Scientist: The target is a type II toxin-antitoxin system RelE/ParE family toxin from Xanthomonadaceae, possibly just one domain: MTALEFHPEALAEFESAVRHYEQQQTGLGGRFATAVEAAITSVLDAPLTWPILERDVRRRLTRVFPYAILYSVESETILVLAIMHCHQKPGYWLSRAGA

The starting nanobody, numbered sequentially along the chain: QVQLVESGGGLVQAGGSLRLSCAASGYTVSDNRNGWYRQAPGKERELVAGILGNVDIAYYADSVKGRFTISRDNAKNTVYLQMNSLKPEDTAVYYCAALVAGRDYRLYWGQGTQVTVSS

Computed backbone of the complex, before any changes:
Amino acid sequence: MTALEFHPEALAEFESAVRHYEQQQTGLGGRFATAVEAAITSVLDAPLTWPILERDVRRRLTRVFPYAILYSVESETILVLAIMHCHQKPGYWLSRAGA
Amino acid sequence: QVQLVESGGGLVQAGGSLRLSCAASGYTVSDNRNGWYRQAPGKERELVAGILGNVDIAYYADSVKGRFTISRDNAKNTVYLQMNSLKPEDTAVYYCAALVAGRDYRLYWGQGTQVTVSS
């Protein structure tokens, strides 16, 4: 079965974004978390379906929120590299791919 | 070695309640993201509830909000799902899952526990 892993910085981004949205509005952090979970489930279900962003890194957009799941697929393992706000600096996550 | 062992499933009449337990070993529940997922026959696996350990925020699928509650007992290293007002459409295999620290955070799954809600 396909294994799923998170780079520690990707998990930190997820947690930080959940906290950020919850501070803006009660319950919004939970809605964001649910949207991220749906995107990750779709990656688990069909990891090679989603568009390649660059090299071997793929991008799956979340619904409603301006965030994307950046991940790579290697030997039946999915590595989530970033939970990226769409306006962040391109390529800031590249050092995570070599780790 | 990480292990997740679900228990508490069974047959229940509509309107009833069950509490699922997920006994965790090999990691600390309070330090990690834990969740419950379910899969009915012929359907895709779906989130039921999650809890982010670091921020202590619980979140739920729309279909279970107000009826289900995720919680944890850190002293017992156990995650719970309290399921109230059960409906036939809640029938599924329920899985405990956790992101556990190592070199990266790896997602681990339990073996699942069957919940069957009869009319």

Colleague: All structures and effects here come from computed predictions, not measurements.

Scientist: Does N54S, in the binder's CDR2, compromise recognition of the target?

Colleague: No, predicted recognition is essentially unaffected. Asparagine hydrogen-bonds to target E15 and rests against it. Serine keeps the bond, which seems to be enough. The starting design remains the reference.

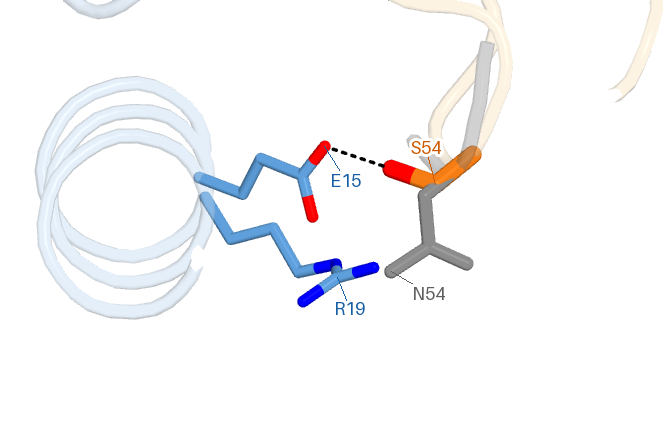
N54S near target E15 and R19, with the old side chain gray, the new one orange and target residues blue. The close-ups each come from a single predicted structure, whose polar contacts are dashed; the text goes by what most predictions agree on, which may be fewer bonds.

Scientist: Is L99I with Y105G, both in CDR3, neutral for binding?

Colleague: No, it's predicted to be highly detrimental. In the reference, both residues touch target F6. Y105 also lies against target P8 and L11 and bonds to F6 backbone to backbone. The variant has no reliable placement, perhaps because glycine removes the ring and loosens the backbone, though L99I could contribute.

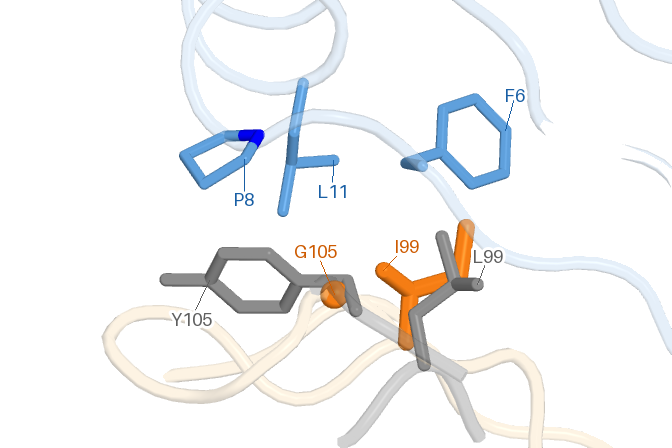
Y105G and L99I with target F6, P8 and L11.

Scientist: Do A58T in CDR2, R103T in CDR3 and Y105G strengthen or weaken binding?

Colleague: They're predicted to weaken it greatly, again leaving the binding position uncertain. A58 has no steady contact and R103 only grazes target P8, so suspicion falls on Y105G, without isolating it.

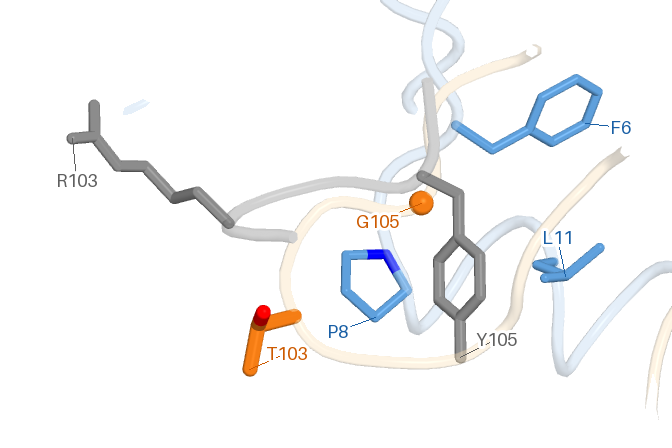
Y105G and R103T with target F6, P8 and L11.

Scientist: Evaluate I57V in CDR2 with Y105K: better binder, worse or equivalent?

Colleague: A much worse predicted binder, with no dependable docking. I57 normally touches target V18 and E22. Valine shortens it, while lysine brings charge to Y105's hydrophobic patch. Either could hurt.

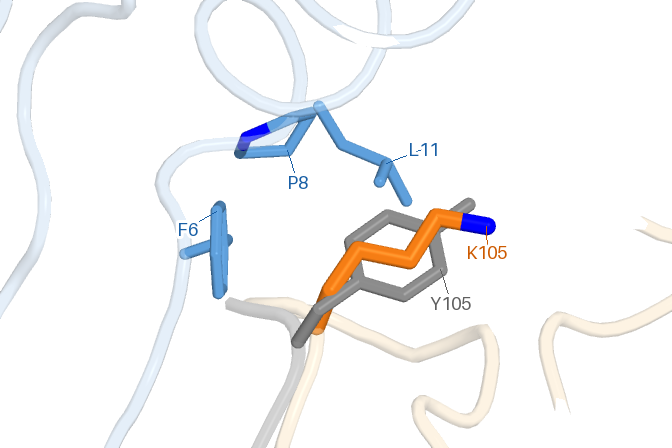
Y105K with target F6, P8 and L11.

Scientist: Do V55A in CDR2, plus R103Y and L107P in CDR3, compromise recognition?

Colleague: Yes, severely in the prediction, which yields no trustworthy arrangement. In the reference, V55 touches target E15 and R19, and L107 hydrogen-bonds to target L4 through the backbone. Proline lacks an amide hydrogen and may disrupt that pairing, but the replacements aren't separated.

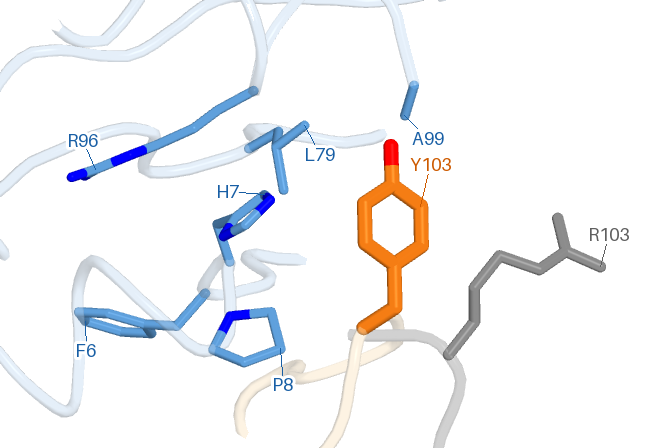
R103Y with target F6, H7, P8 and A99.

Scientist: Is D104Y, in CDR3, neutral for binding?

Colleague: No, it's predicted to be beneficial. Aspartate touches target E5 and L79, putting like charges together at E5. Tyrosine keeps both neighbors and reaches target F6, H7 and P8. Relieved repulsion and broader packing probably both help. This becomes the reference.

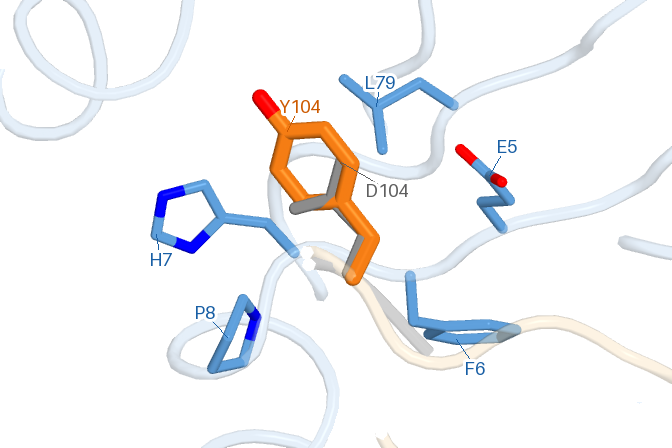
D104Y with target E5, F6, H7, P8 and L79.

Scientist: Does N32K, in CDR1, strengthen or weaken binding?

Colleague: Neither; predicted binding stays about the same. Neither side chain steadily touches the target, so the added charge apparently finds no partner. The reference keeps N32.

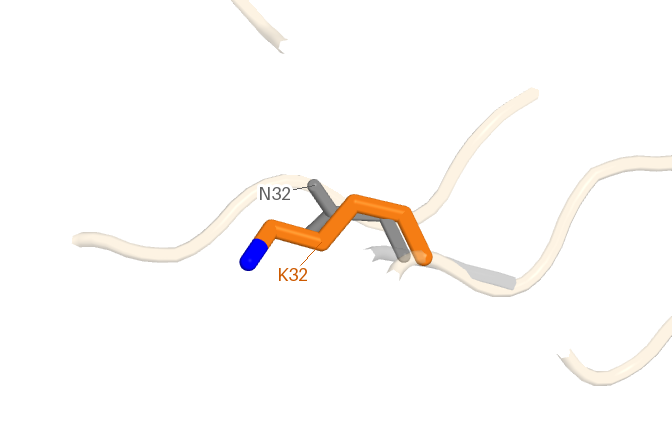
N32K, with no target residue close enough to draw.

Scientist: How does L52R in CDR2 with R106I in CDR3 compare?

Colleague: It's a far worse predicted binder and can't be placed reliably. In the reference, L52 touches target E15 and V18, while R106 forms a salt bridge with target E5. Isoleucine cannot make that bridge, and arginine may crowd V18. Either could be responsible.

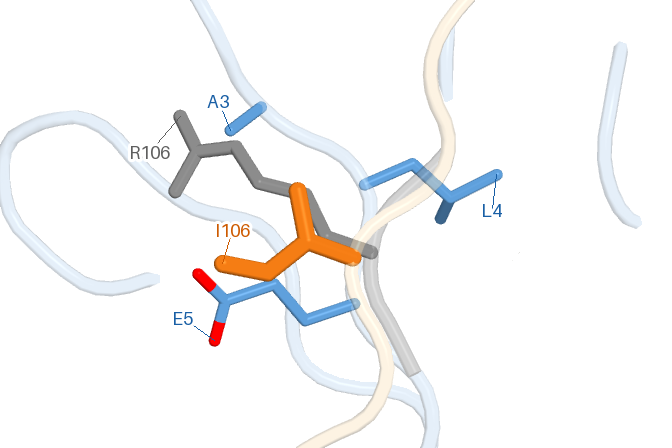
R106I with target A3, L4 and E5.

Scientist: Do I57V and Y59D in CDR2, together with R103K, compromise recognition?

Colleague: Yes, predicted recognition suffers badly. Positions 57 and 103 keep their contacts. Y59 lies against target G30, A33 and E37, hydrogen-bonding to the last. Aspartate trades that bond for a like charge near E37, and the binder's framework Y37 loses its bond to E37 too. Repulsion is a plausible cause.

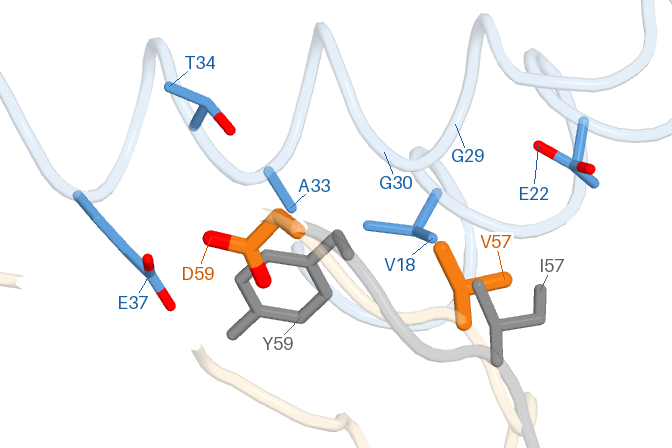
Y59D and I57V with target V18, E22, G30, A33 and E37.

Scientist: Is Y105F with L107Y neutral for binding?

Colleague: No, it's predicted to be strongly detrimental. The contacts don't explain why. F105 keeps the tyrosine's interactions, while Y107 still pairs with target L4 and adds contact with target F6 and a hydrogen bond to target E37.

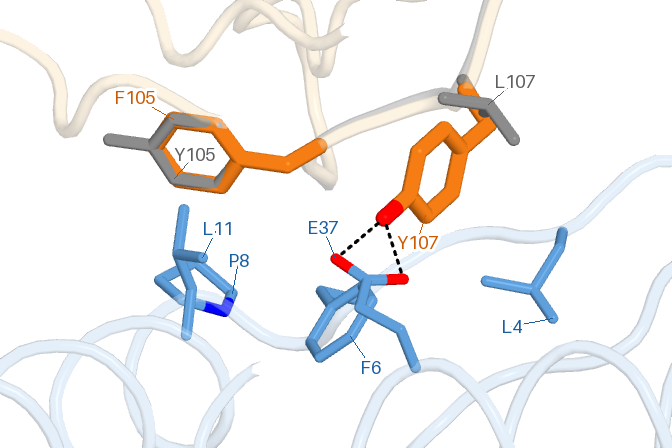
Y105F and L107Y with target L4, F6, P8, L11 and E37.

Scientist: Does Y105I alone strengthen or weaken binding?

Colleague: It's predicted to weaken it. Isoleucine retains the backbone bond to target F6 and touches F6, P8 and L11, but the binder's Y104 loses contact with P8. This suggests that hydrophobicity alone is insufficient and tyrosine fits the patch better.

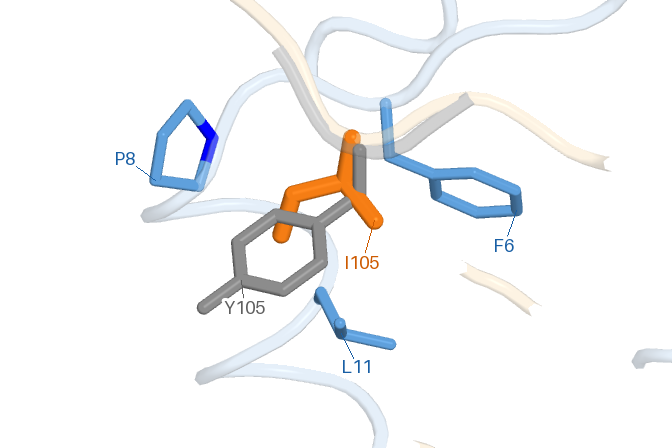
Y105I with target F6, P8 and L11.

Scientist: Evaluate R33Y in CDR1 with N54S and Y104F: better, worse or equivalent?

Colleague: A better predicted binder. Position 33 exchanges its salt bridge to target E37 for a hydrogen bond. S54 keeps the bond to target E15, and F104 keeps the tyrosine's neighbors, so that hydroxyl looks dispensable. The contacts don't reveal the source of the gain. All three enter the reference.

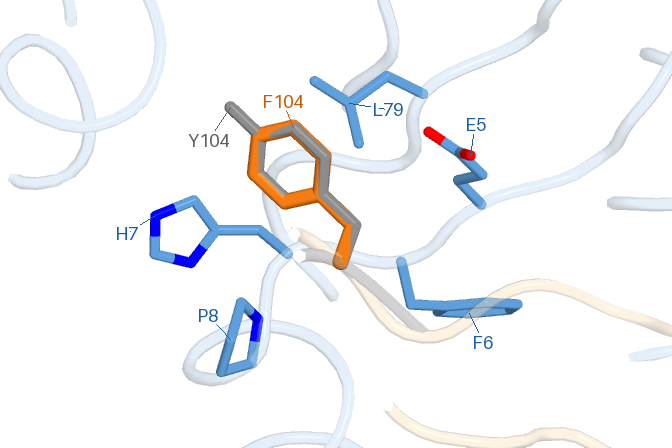
Y104F with target E5, F6, H7, P8 and L79.

Scientist: Does Y33R with Y59A compromise recognition?

Colleague: Yes, predicted recognition drops sharply. The restored arginine bridges to target E15 instead of E37 and touches target L11. Alanine only brushes target G30, giving up Y59's contacts with target A33 and E37. Binder L52 and I57 lose touch with target F14 and V18, respectively, although the framework gains contacts. The missing ring may let CDR2 shift, but Y59A isn't tested alone.

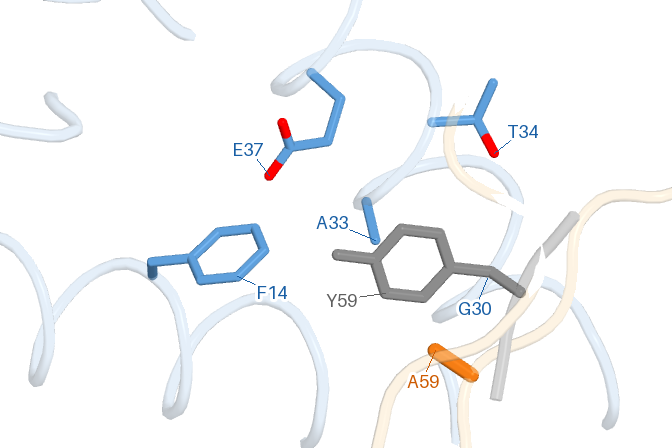
Y59A with target F14, G30, A33, T34 and E37.

Scientist: Is V55I with L107R neutral for binding?

Colleague: No, it's predicted to be beneficial. R107 preserves the backbone bond and side-chain contact with target L4 and adds a salt bridge to target E37, which binder Y33 releases. I55 keeps target R19 but leaves E15. Binder I57 loses target V18 and E22, while binder Y37, L47 and L52 gain contacts. The bridge is an appealing explanation, though the credit can't be divided. Both replacements join the reference.

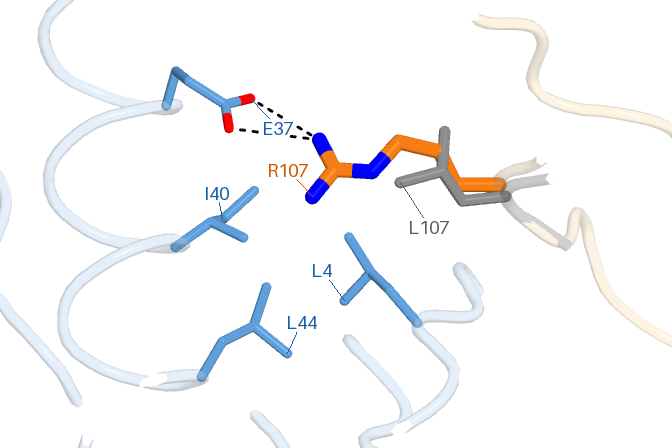
L107R with target L4, E37, I40 and L44.

Scientist: Does L99V with R106T strengthen or weaken binding?

Colleague: It's predicted to weaken it. Valine still touches target F6 and L11. Threonine reaches target E5, but with a hydrogen bond in place of the salt bridge, and binder S54 loses its bond to target E15. The lost charge pairing may matter. The reference stands.

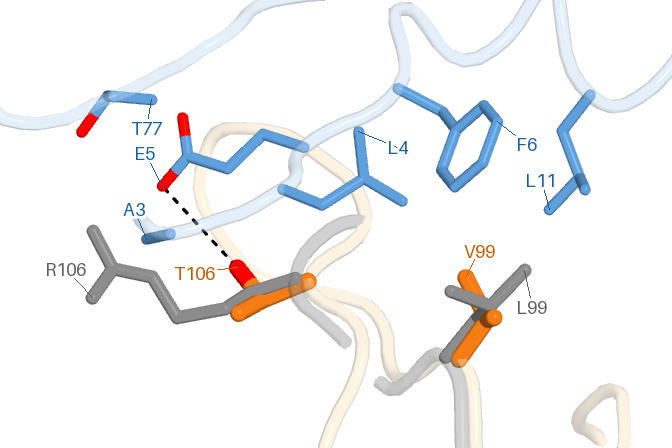
R106T and L99V with target E5, F6 and L11.

Scientist: How does R103Q with F104Y compare?

Colleague: It's predicted to be about equivalent, so the reference stays. R103 now hydrogen-bonds to the backbone of target A99, whereas glutamine merely skims target P8. Either ring at 104 touches target E5, F6, H7 and L79. Neither the A99 bond nor the hydroxyl seems decisive.

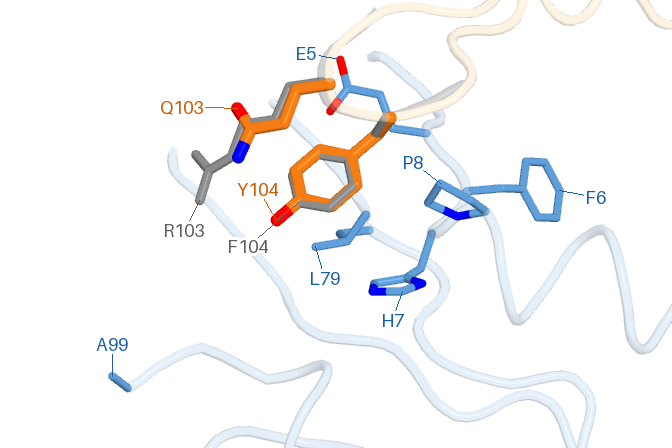
F104Y and R103Q with target E5, F6, H7, L79 and A99.

Scientist: Does Y33S compromise recognition?

Colleague: No, predicted recognition barely changes. In the current reference, Y33 touches target L11 and hydrogen-bonds to target E15. Serine keeps the bond, while both it and binder L99 lose L11. The ring appears optional, but Y33 is retained.

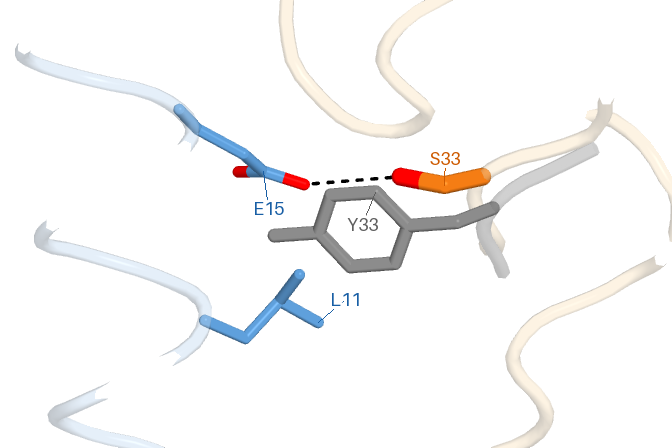
Y33S with target L11 and E15.

Scientist: Which design is best overall?

Colleague: The one carrying R33Y, N54S, V55I, D104F and L107R, which has a confidently modelled interface and is predicted to bind far better than the start: QVQLVESGGGLVQAGGSLRLSCAASGYTVSDNYNGWYRQAPGKERELVAGILGSIDIAYYADSVKGRFTISRDNAKNTVYLQMNSLKPEDTAVYYCAALVAGRFYRRYWGQGTQVTVSS

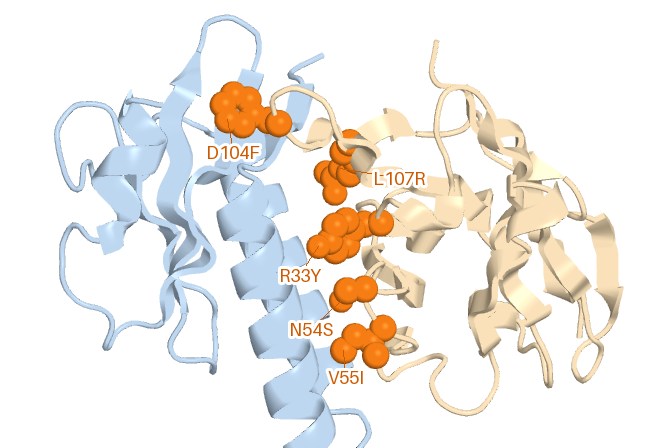
The final complex, with the target pale blue, the binder pale orange and side chains that differ from the start as orange spheres.

Scientist: What does this target want from a binder?

Colleague: The predictions favor a CDR3 running along the target's N-terminal strand, with binder positions 105 and 107 bonded to the backbone of target F6 and L4. They favor phenylalanine or tyrosine at 104, tyrosine at 105 against target P8 and L11, and a hydrophobic residue at 99. The best design also has arginines at 106 and 107, paired with target E5 and E37.

Against the target's helices, they favor keeping binder L52 and Y59 over target F14 and V18, with Y59 also covering G30 and A33. Positions 33 and 54 tolerate different hydrogen-bonding partners for target E15.

They argue against acidic residues near target E5 or E37. Replacing Y105 or Y59, removing the charge at 106, or putting proline at 107 also looks risky, although most of that evidence comes from combined replacements.